Design review of an antibody Fv against C-type lectin domain family 2 member A

An arginine projects from a loop of the target, C-type lectin domain family 2 member A from Laurasiatheria, and meets both chains of the starting antibody. All structures and binding outcomes here come from computation, not experiment.

Target: MECPEKWIGARDKCFYFSDDTRNWTASRRFCSSQRSELAQIDTPEDMKFLKMCTGTSMHWIGLSRALGESWRWTDGATFNAWFEISGNGLFAFLNTDGVSSSRGLVDIKWICSKPRF

Starting design: VH: DVQLQESGPSLVKPSQTLSLTCSVTGDSDNSGELSWIRKFPGNRLEYMGFVTPDGRTDYNPSLKSRISITRDTSKNQYYLDLNSVTTEDTATYYCANGDLDYWGQGTLVTVSA VL: DIVLTQSPATLSVTPGNSVSLSCRASQSVSSFLHWYQQKSHESPRLLIKYASHLDSGIPSRFSGSGSGTDFTLSINSVETEDFGMYFCQQSYENPDTFGGGTKLEIK

Co-folded model of the target and the binder:
Amino acid sequence: MECPEKWIGARDKCFYFSDDTRNWTASRRFCSSQRSELAQIDTPEDMKFLKMCTGTSMHWIGLSRALGESWRWTDGATFNAWFEISGNGLFAFLNTDGVSSSRGLVDIKWICSKPRF
Amino acid sequence: DVQLQESGPSLVKPSQTLSLTCSVTGDSDNSGELSWIRKFPGNRLEYMGFVTPDGRTDYNPSLKSRISITRDTSKNQYYLDLNSVTTEDTATYYCANGDLDYWGQGTLVTVSA
Amino acid sequence: DIVLTQSPATLSVTPGNSVSLSCRASQSVSSFLHWYQQKSHESPRLLIKYASHLDSGIPSRFSGSGSGTDFTLSINSVETEDFGMYFCQQSYENPDTFGGGTKLEIK
């Protein structure tokens, strides 16, 4: 129920904020090794918390798409577009201005999430 | 680190197809878009297009009728074919990853009779 | 296509002084603007990603700023290894486009 050491609890989730940088796929693999996903952002409260914690740093989150297809969360759920994702990339990251996209090969920090309870 | 290296002929005759290979080695994590960029004499850079890990492509509209970018995942190699070349296609050709943060060394291709 | 206009075309500087290089986009590219250095006979090297984020291993004397259409690369206390070409690139809209470059040379 409580979040593991180094994870930060917020409402119904535990979040891990990396100190290291990796591309999107390697970041996802790290989160999977922790029995988690790249960050799921389900509510405005989640978004507000994550923006507060990340400051000006870029962080991978759990959204991706194939070229020409809709965004999906790493657990397979279709993204219902409740926030904008800027750019024409295939992998989403949290930035100062909101959520942006890239081709996923740049090394940046990442966020993992998993259920708290 | 990821390393990219272009290979292919340095001289191609007009109207022929320019064919280049990009070989990728190192810690690639399969996020895996590969781009081709060329630099003309006079330092003008032109983005040519990319191929995704699943083989989908998006090409610069100016080249769309002549370009093909493909991959062979078993060899970790990527290919550029540019058809019907003219002397205006003389350039140094680079492959780079999808965010253009890793580039090959570049290969000069001259199109001349 | 989004046109990126870099100025000045050539910038002469004495090592130890600071410089700023400009890149102006023909329409907004948000923060999807990246800066590269290219020295003679070398491949482009990414310096700044997403307008202001230093790439790994790039000296802190480099910095980037701007959003929308106006972007600046700044080099504080230029070193002799900094001379060469500098390009901006946008990744906001297909096709990606590059600026015409600024040559940084010794005064």

Numbering is sequential along each chain. Binder residues are marked VH or VL, and unmarked residues belong to the target.

1. VH Asp58Ser + VL Phe32Arg replaces an aspartate that grazes Leu67 and a ring resting on Ser86, Gly87 and Ser100. This mutant's predicted binding is weaker than that of the starting design. No reliable pose emerges, though a long, charged arginine may fit poorly against those small residues.

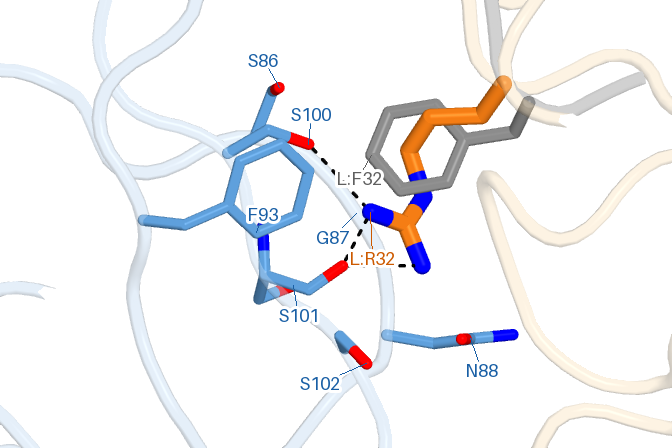
VL Phe32Arg beside Ser86, Gly87 and Ser100, with the old side chain gray, the new one orange and target residues blue. These views use one predicted model apiece and draw its polar contacts as dashes; only those that persist from model to model count as bonds in the text.

2. VH Asp29Lys + VH Ser31Arg + VH Asp54Ser + VL Tyr50Trp alters, respectively, a salt bridge to Arg29, a faint contact with Thr25 and Leu105, a position without a steady partner, and packing on Met58 and Phe93. Should the binder carry these, its predicted affinity will fall sharply. The pose is uncertain, but lysine could repel Arg29.

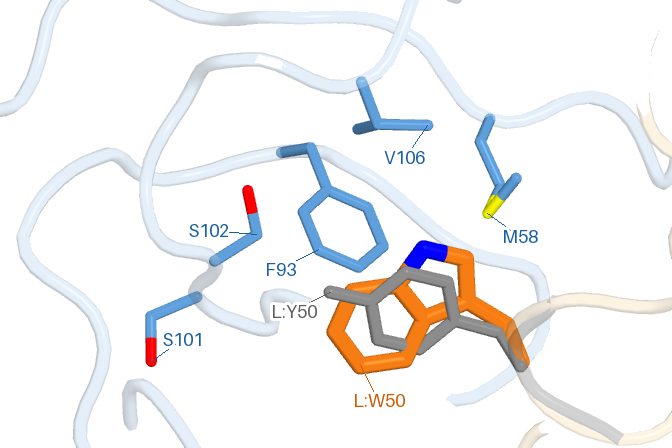
VL Tyr50Trp, overlaid on the earlier pose, near Met58 and Phe93.

3. VH Ser31Gln + VL Tyr50Glu changes the same peripheral serine and the tyrosine on Met58 and Phe93. The pair is worth a look because it greatly impairs modelled binding. Its contacts cannot be assigned, although a carboxylate is probably a poor partner for that hydrophobic patch.

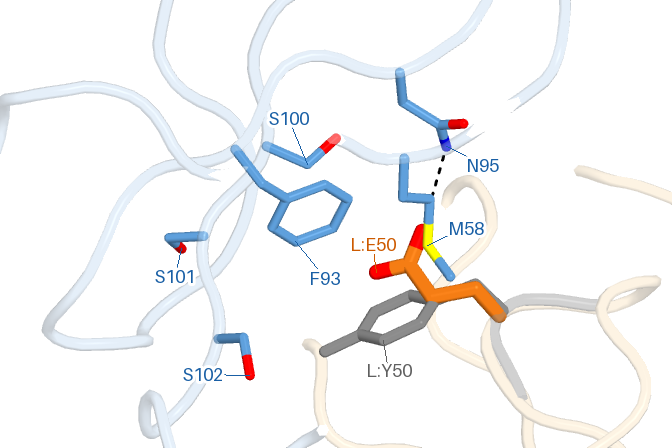
VL Tyr50Glu near Met58, Phe93 and Asn95.

4. VH Glu33Phe + VH Asp101Gln + VL Ser31Asn + VL Tyr92Leu replaces a glutamate that lies against Leu90 and salt-bridges Arg103, plus residues that skim Leu105, Asp97 and Asn88, respectively. Predicted binding is stronger, making this the running best. VH Phe33 sits against Leu90, VL Asn31 hydrogen-bonds to Asn95, and the other two remain marginal. Hydrophobic packing may repay the lost salt bridge, but no mutation can be credited individually.

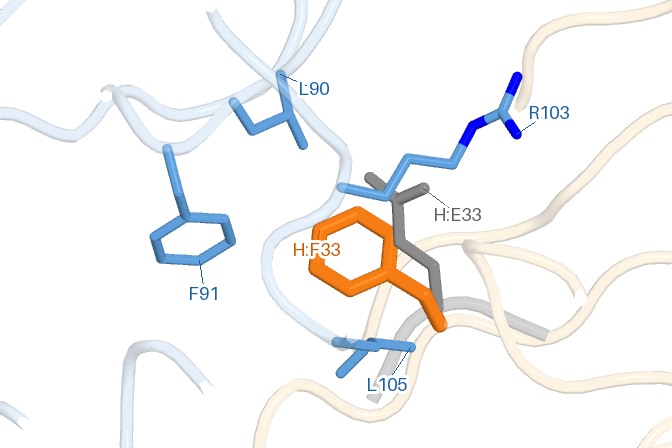
VH Glu33Phe among Leu90, Phe91, Arg103 and Leu105.

5. VH Asp29Ile + VH Asp99Gly removes one aspartate now hydrogen-bonded to Asn23 and another bonded to Ser102 and the backbone from Arg103 to Val106. With these mutations, affinity is expected to fall. VH Ile29 finds no steady partner, VH Gly99 only brushes Leu105, and VH Asn97, VH Gly98 and VL Lys49 lose contacts with that loop. The VH Asp99 carboxylate probably anchors the loop by accepting bonds from its backbone amides.

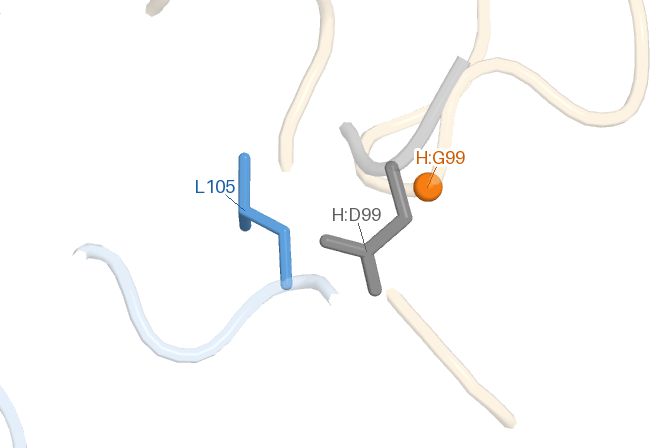
VH Asp99Gly near Leu105, with the old binder overlaid on the new pose.

6. VL Asp96Ile replaces a salt-bridge partner of Arg103. It merits attention because it impairs predicted binding on its own. Isoleucine hardly reaches the arginine and cannot balance its charge, which suggests that the bridge matters.

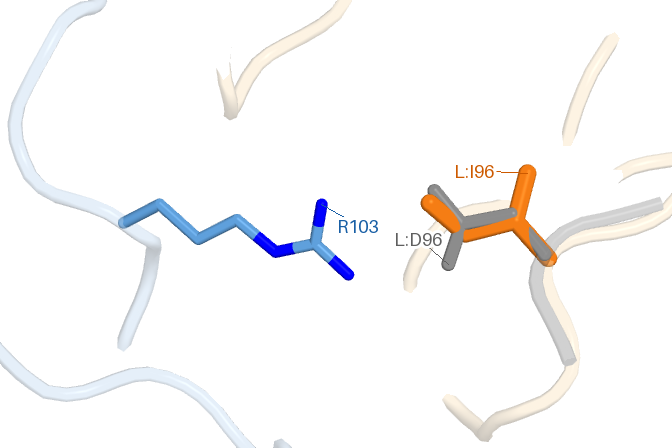
VL Asp96Ile beside Arg103.

7. VH Arg56Ile + VH Gly98Thr + VL Tyr50Asp + VL Asp96Glu changes an arginine holding Leu67 and Glu69, the tyrosine on Met58 and Phe93, and the glycine and aspartate bonded to Arg103. Computed binding is far weaker than that of the running best. Without a dependable pose, the loss cannot be divided among these three regions.

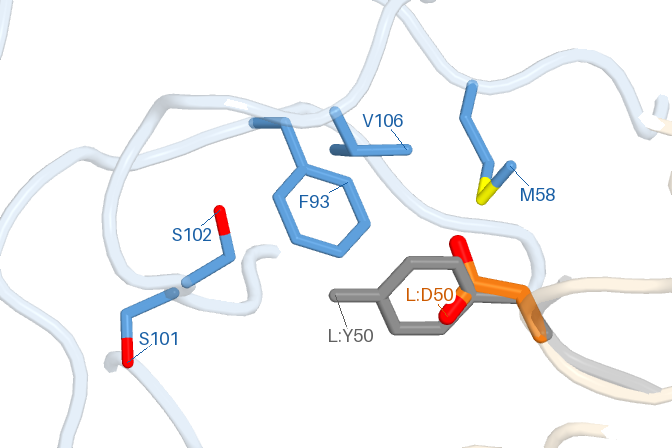
VL Tyr50Asp, overlaid on the earlier pose, near Met58 and Phe93.

8. VH Gln101Tyr + VL Asn31Ser replaces a glutamine grazing Leu105, Val106 and Asp107 and reverts the asparagine bonded to Asn95. Should the binder carry both, its predicted affinity will rise, so both go forward. VH Tyr101 packs against Val106, VL Ser31 keeps the Asn95 bond, and VH Phe33 gains contact with Leu105. Either the added packing or the shorter polar side chain could be responsible.

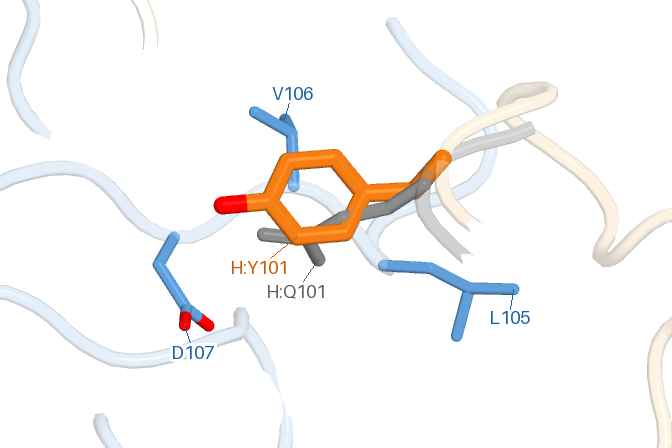
VH Gln101Tyr beside Leu105, Val106 and Asp107.

9. VH Thr52Val + VL Phe32Trp changes a threonine against Leu67 and the ring on Ser86, Gly87 and Ser100. The pair is worth examining because it severely impairs predicted binding. VH Val52 contacts Leu90 instead, VL Trp32 keeps the ring's partners, and VH Tyr47 loses its hydrogen bond to Arg103. The larger ring or the missing hydroxyl may shift the fit.

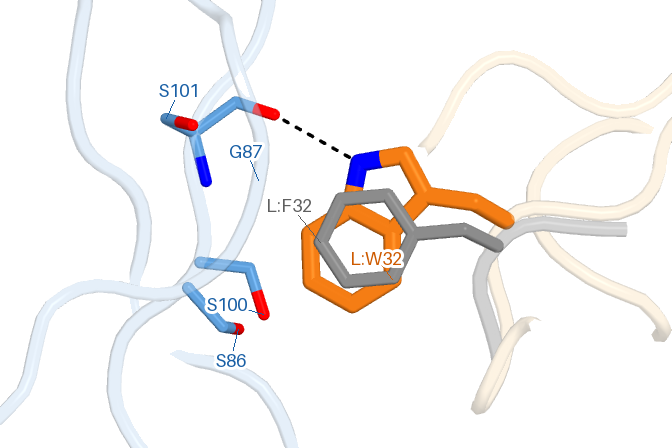
VL Phe32Trp beside Ser86, Gly87 and Ser100.

10. VH Asp99Glu + VL Asp96Arg lengthens the acid that grips the backbone from Arg103 to Val106 and reverses the charge paired with Arg103. Modelled binding is much weaker than that of the running best. No trustworthy pose results, but the arginines would plausibly repel, and glutamate may overshoot the backbone amides.

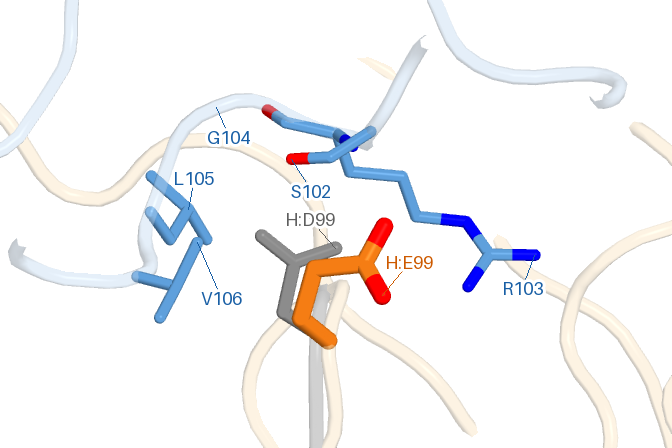
VH Asp99Glu, overlaid on the earlier pose, beside Ser102 through Val106.

11. VH Asp29Ile + VH Asp99Gly + VL Phe32Ser + VL His53Arg replaces, respectively, the partners of Arg29, the Arg103 loop, the Ser86 patch and Met58. With all four, expected affinity drops steeply. The contacts are unresolved, though the liabilities of mutant 5 probably recur.

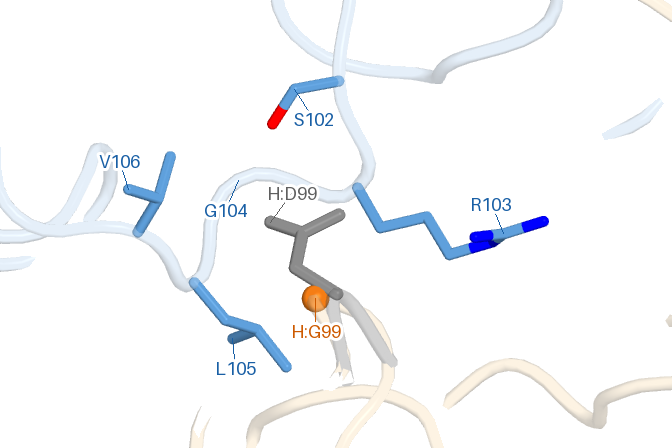
VH Asp99Gly, overlaid on the earlier pose, beside Ser102 through Val106.

12. VH Tyr101Gln takes away the ring against Val106. It is worth a look because it leaves predicted binding about the same, and the running best keeps tyrosine. Glutamine only skims Leu105 and Asp107, while VH Asp99 picks up packing on Val106. The ring appears dispensable, pointing to VL Asn31Ser as the likelier source of the gain in mutant 8.

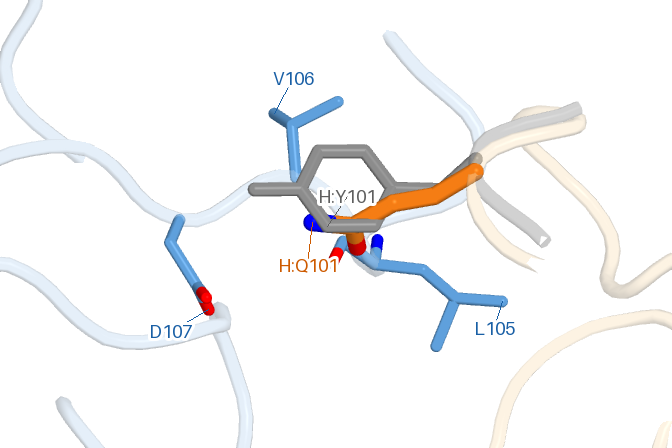
VH Tyr101Gln beside Leu105, Val106 and Asp107.

13. VH Phe33Glu + VH Asn97Tyr replaces a ring touching Leu90, Phe91, Arg103 and Leu105, and an asparagine against Leu105. Predicted binding is weaker than that of the running best. VH Glu33 restores its Arg103 salt bridge and VH Tyr97 still meets Leu105, but VH Gly98 loses its bond to Arg103, and VH Asp99 its bonds to the Arg103 and Gly104 backbone. The bridge apparently cannot offset the lost packing and hydrogen bonds.

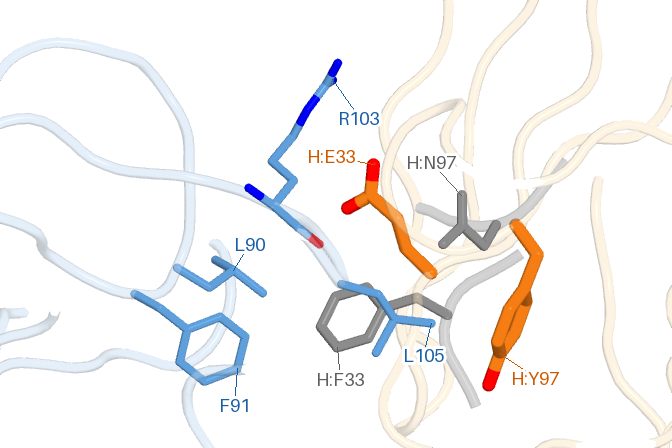
VH Phe33Glu + VH Asn97Tyr among Leu90, Phe91, Arg103 and Leu105.

14. VL Phe32Asn puts a small amide in place of the ring on Ser86, Gly87 and Ser100. Should the binder carry it, predicted affinity will rise greatly, and this becomes the running best. VL Asn32 hydrogen-bonds to both serines. New bonds also join VL Ser31 to Asp97, VL Tyr50 to the Ser101 backbone, and the backbones of VL Ser91 and target Asn88. Asparagine seems to satisfy this polar patch while letting VL settle closer.

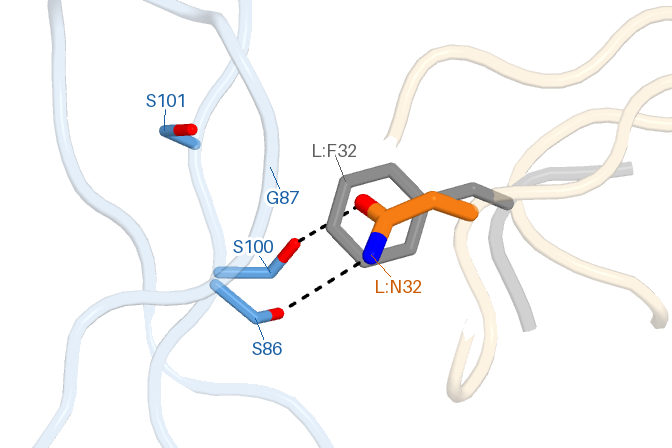
VL Phe32Asn beside Ser86, Gly87, Ser100 and Ser101.

15. VH Phe33Tyr + VH Ser35His + VL Tyr50Pro + VL Ser91Leu changes the ring on Leu90 and Arg103, a serine grazing Arg103, the tyrosine on Met58, Phe93 and Ser101, and a backbone partner of Asn88. The set merits attention because it greatly impairs computed binding. VH Tyr33 and VL Leu91 keep those partners and VH His35 presses on Arg103, but VL Pro50 scarcely reaches its patch. VH Gly98 and VH Asp99 also lose bonds to the Arg103 loop. Lost aromatic packing and crowding of the arginine may both contribute.

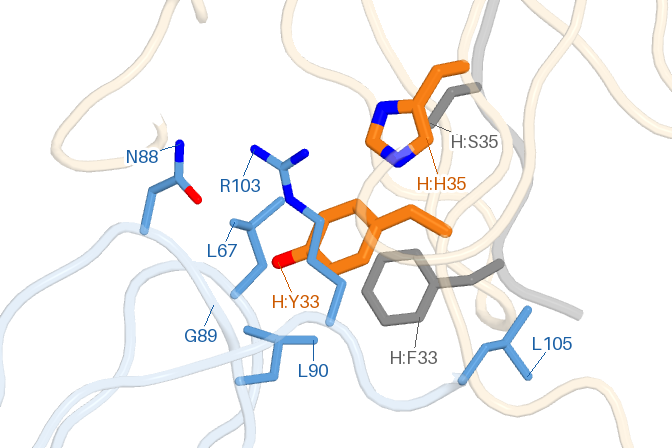
VH Phe33Tyr + VH Ser35His near Leu90, Arg103 and Leu105.

16. VH Gly98Phe + VL Ser31Lys + VL Asn32Tyr + VL Asp96Glu enlarges four residues that together bond to Arg103, Asp97, Ser86, Ser100 and Asn88. Predicted binding is far weaker than that of the running best. No convincing pose is found, so overcrowding of these close polar contacts is only a possible explanation.

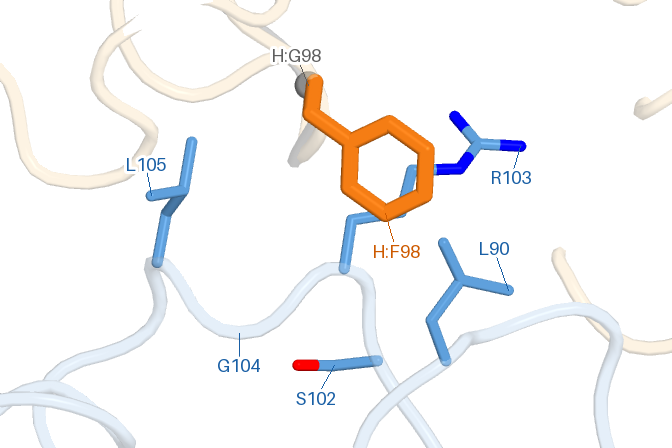
VH Gly98Phe, overlaid on the earlier pose, near Leu90, Arg103 and Leu105.

The best design overall is mutant 14, which differs from the start by VH Glu33Phe + VH Asp101Tyr + VL Phe32Asn + VL Tyr92Leu. It is predicted to bind far more strongly, with a confidently modelled interface.

Final design: VH: DVQLQESGPSLVKPSQTLSLTCSVTGDSDNSGFLSWIRKFPGNRLEYMGFVTPDGRTDYNPSLKSRISITRDTSKNQYYLDLNSVTTEDTATYYCANGDLYYWGQGTLVTVSA VL: DIVLTQSPATLSVTPGNSVSLSCRASQSVSSNLHWYQQKSHESPRLLIKYASHLDSGIPSRFSGSGSGTDFTLSINSVETEDFGMYFCQQSLENPDTFGGGTKLEIK

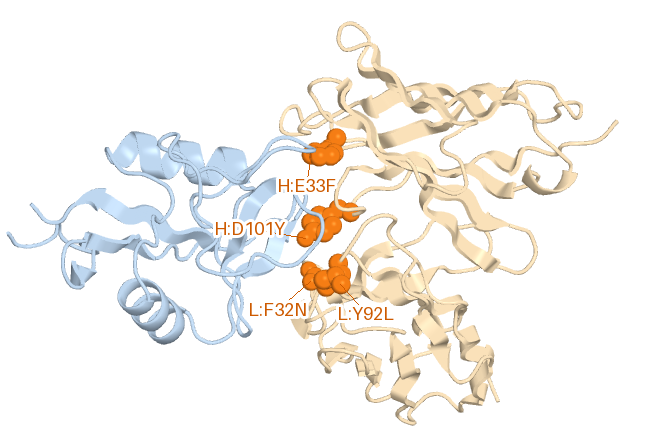
The final complex, with the target pale blue, the binder pale orange and side chains that differ from the start as orange spheres.

The predictions favor a binder built around Arg103 and its loop. VL Asp96 supplies the countercharge, VH Tyr47 and the VH Gly98 backbone add hydrogen bonds, and the short carboxylate of VH Asp99 holds the backbone through Val106. The clearest predicted gain comes from asparagine at VL 32, facing Ser86 and Ser100.

Hydrophobic patches appear to favor aromatic rings, with VH Phe33 on Leu90 and VL Tyr50 on Met58 and Phe93, although that evidence comes from combined mutations. VH Phe50, VH Thr52 and VH Arg56 cover Leu67, with the last also pairing with Glu69. Serine seems preferable at VL 31, while VH 101 accepts tyrosine or glutamine.

The predictions argue against removing the charge at VL 96. With less certainty about individual causes, they also disfavor replacing VH Asp99 or VL Tyr50, enlarging VH Gly98, and placing a bulky side chain at VL 32.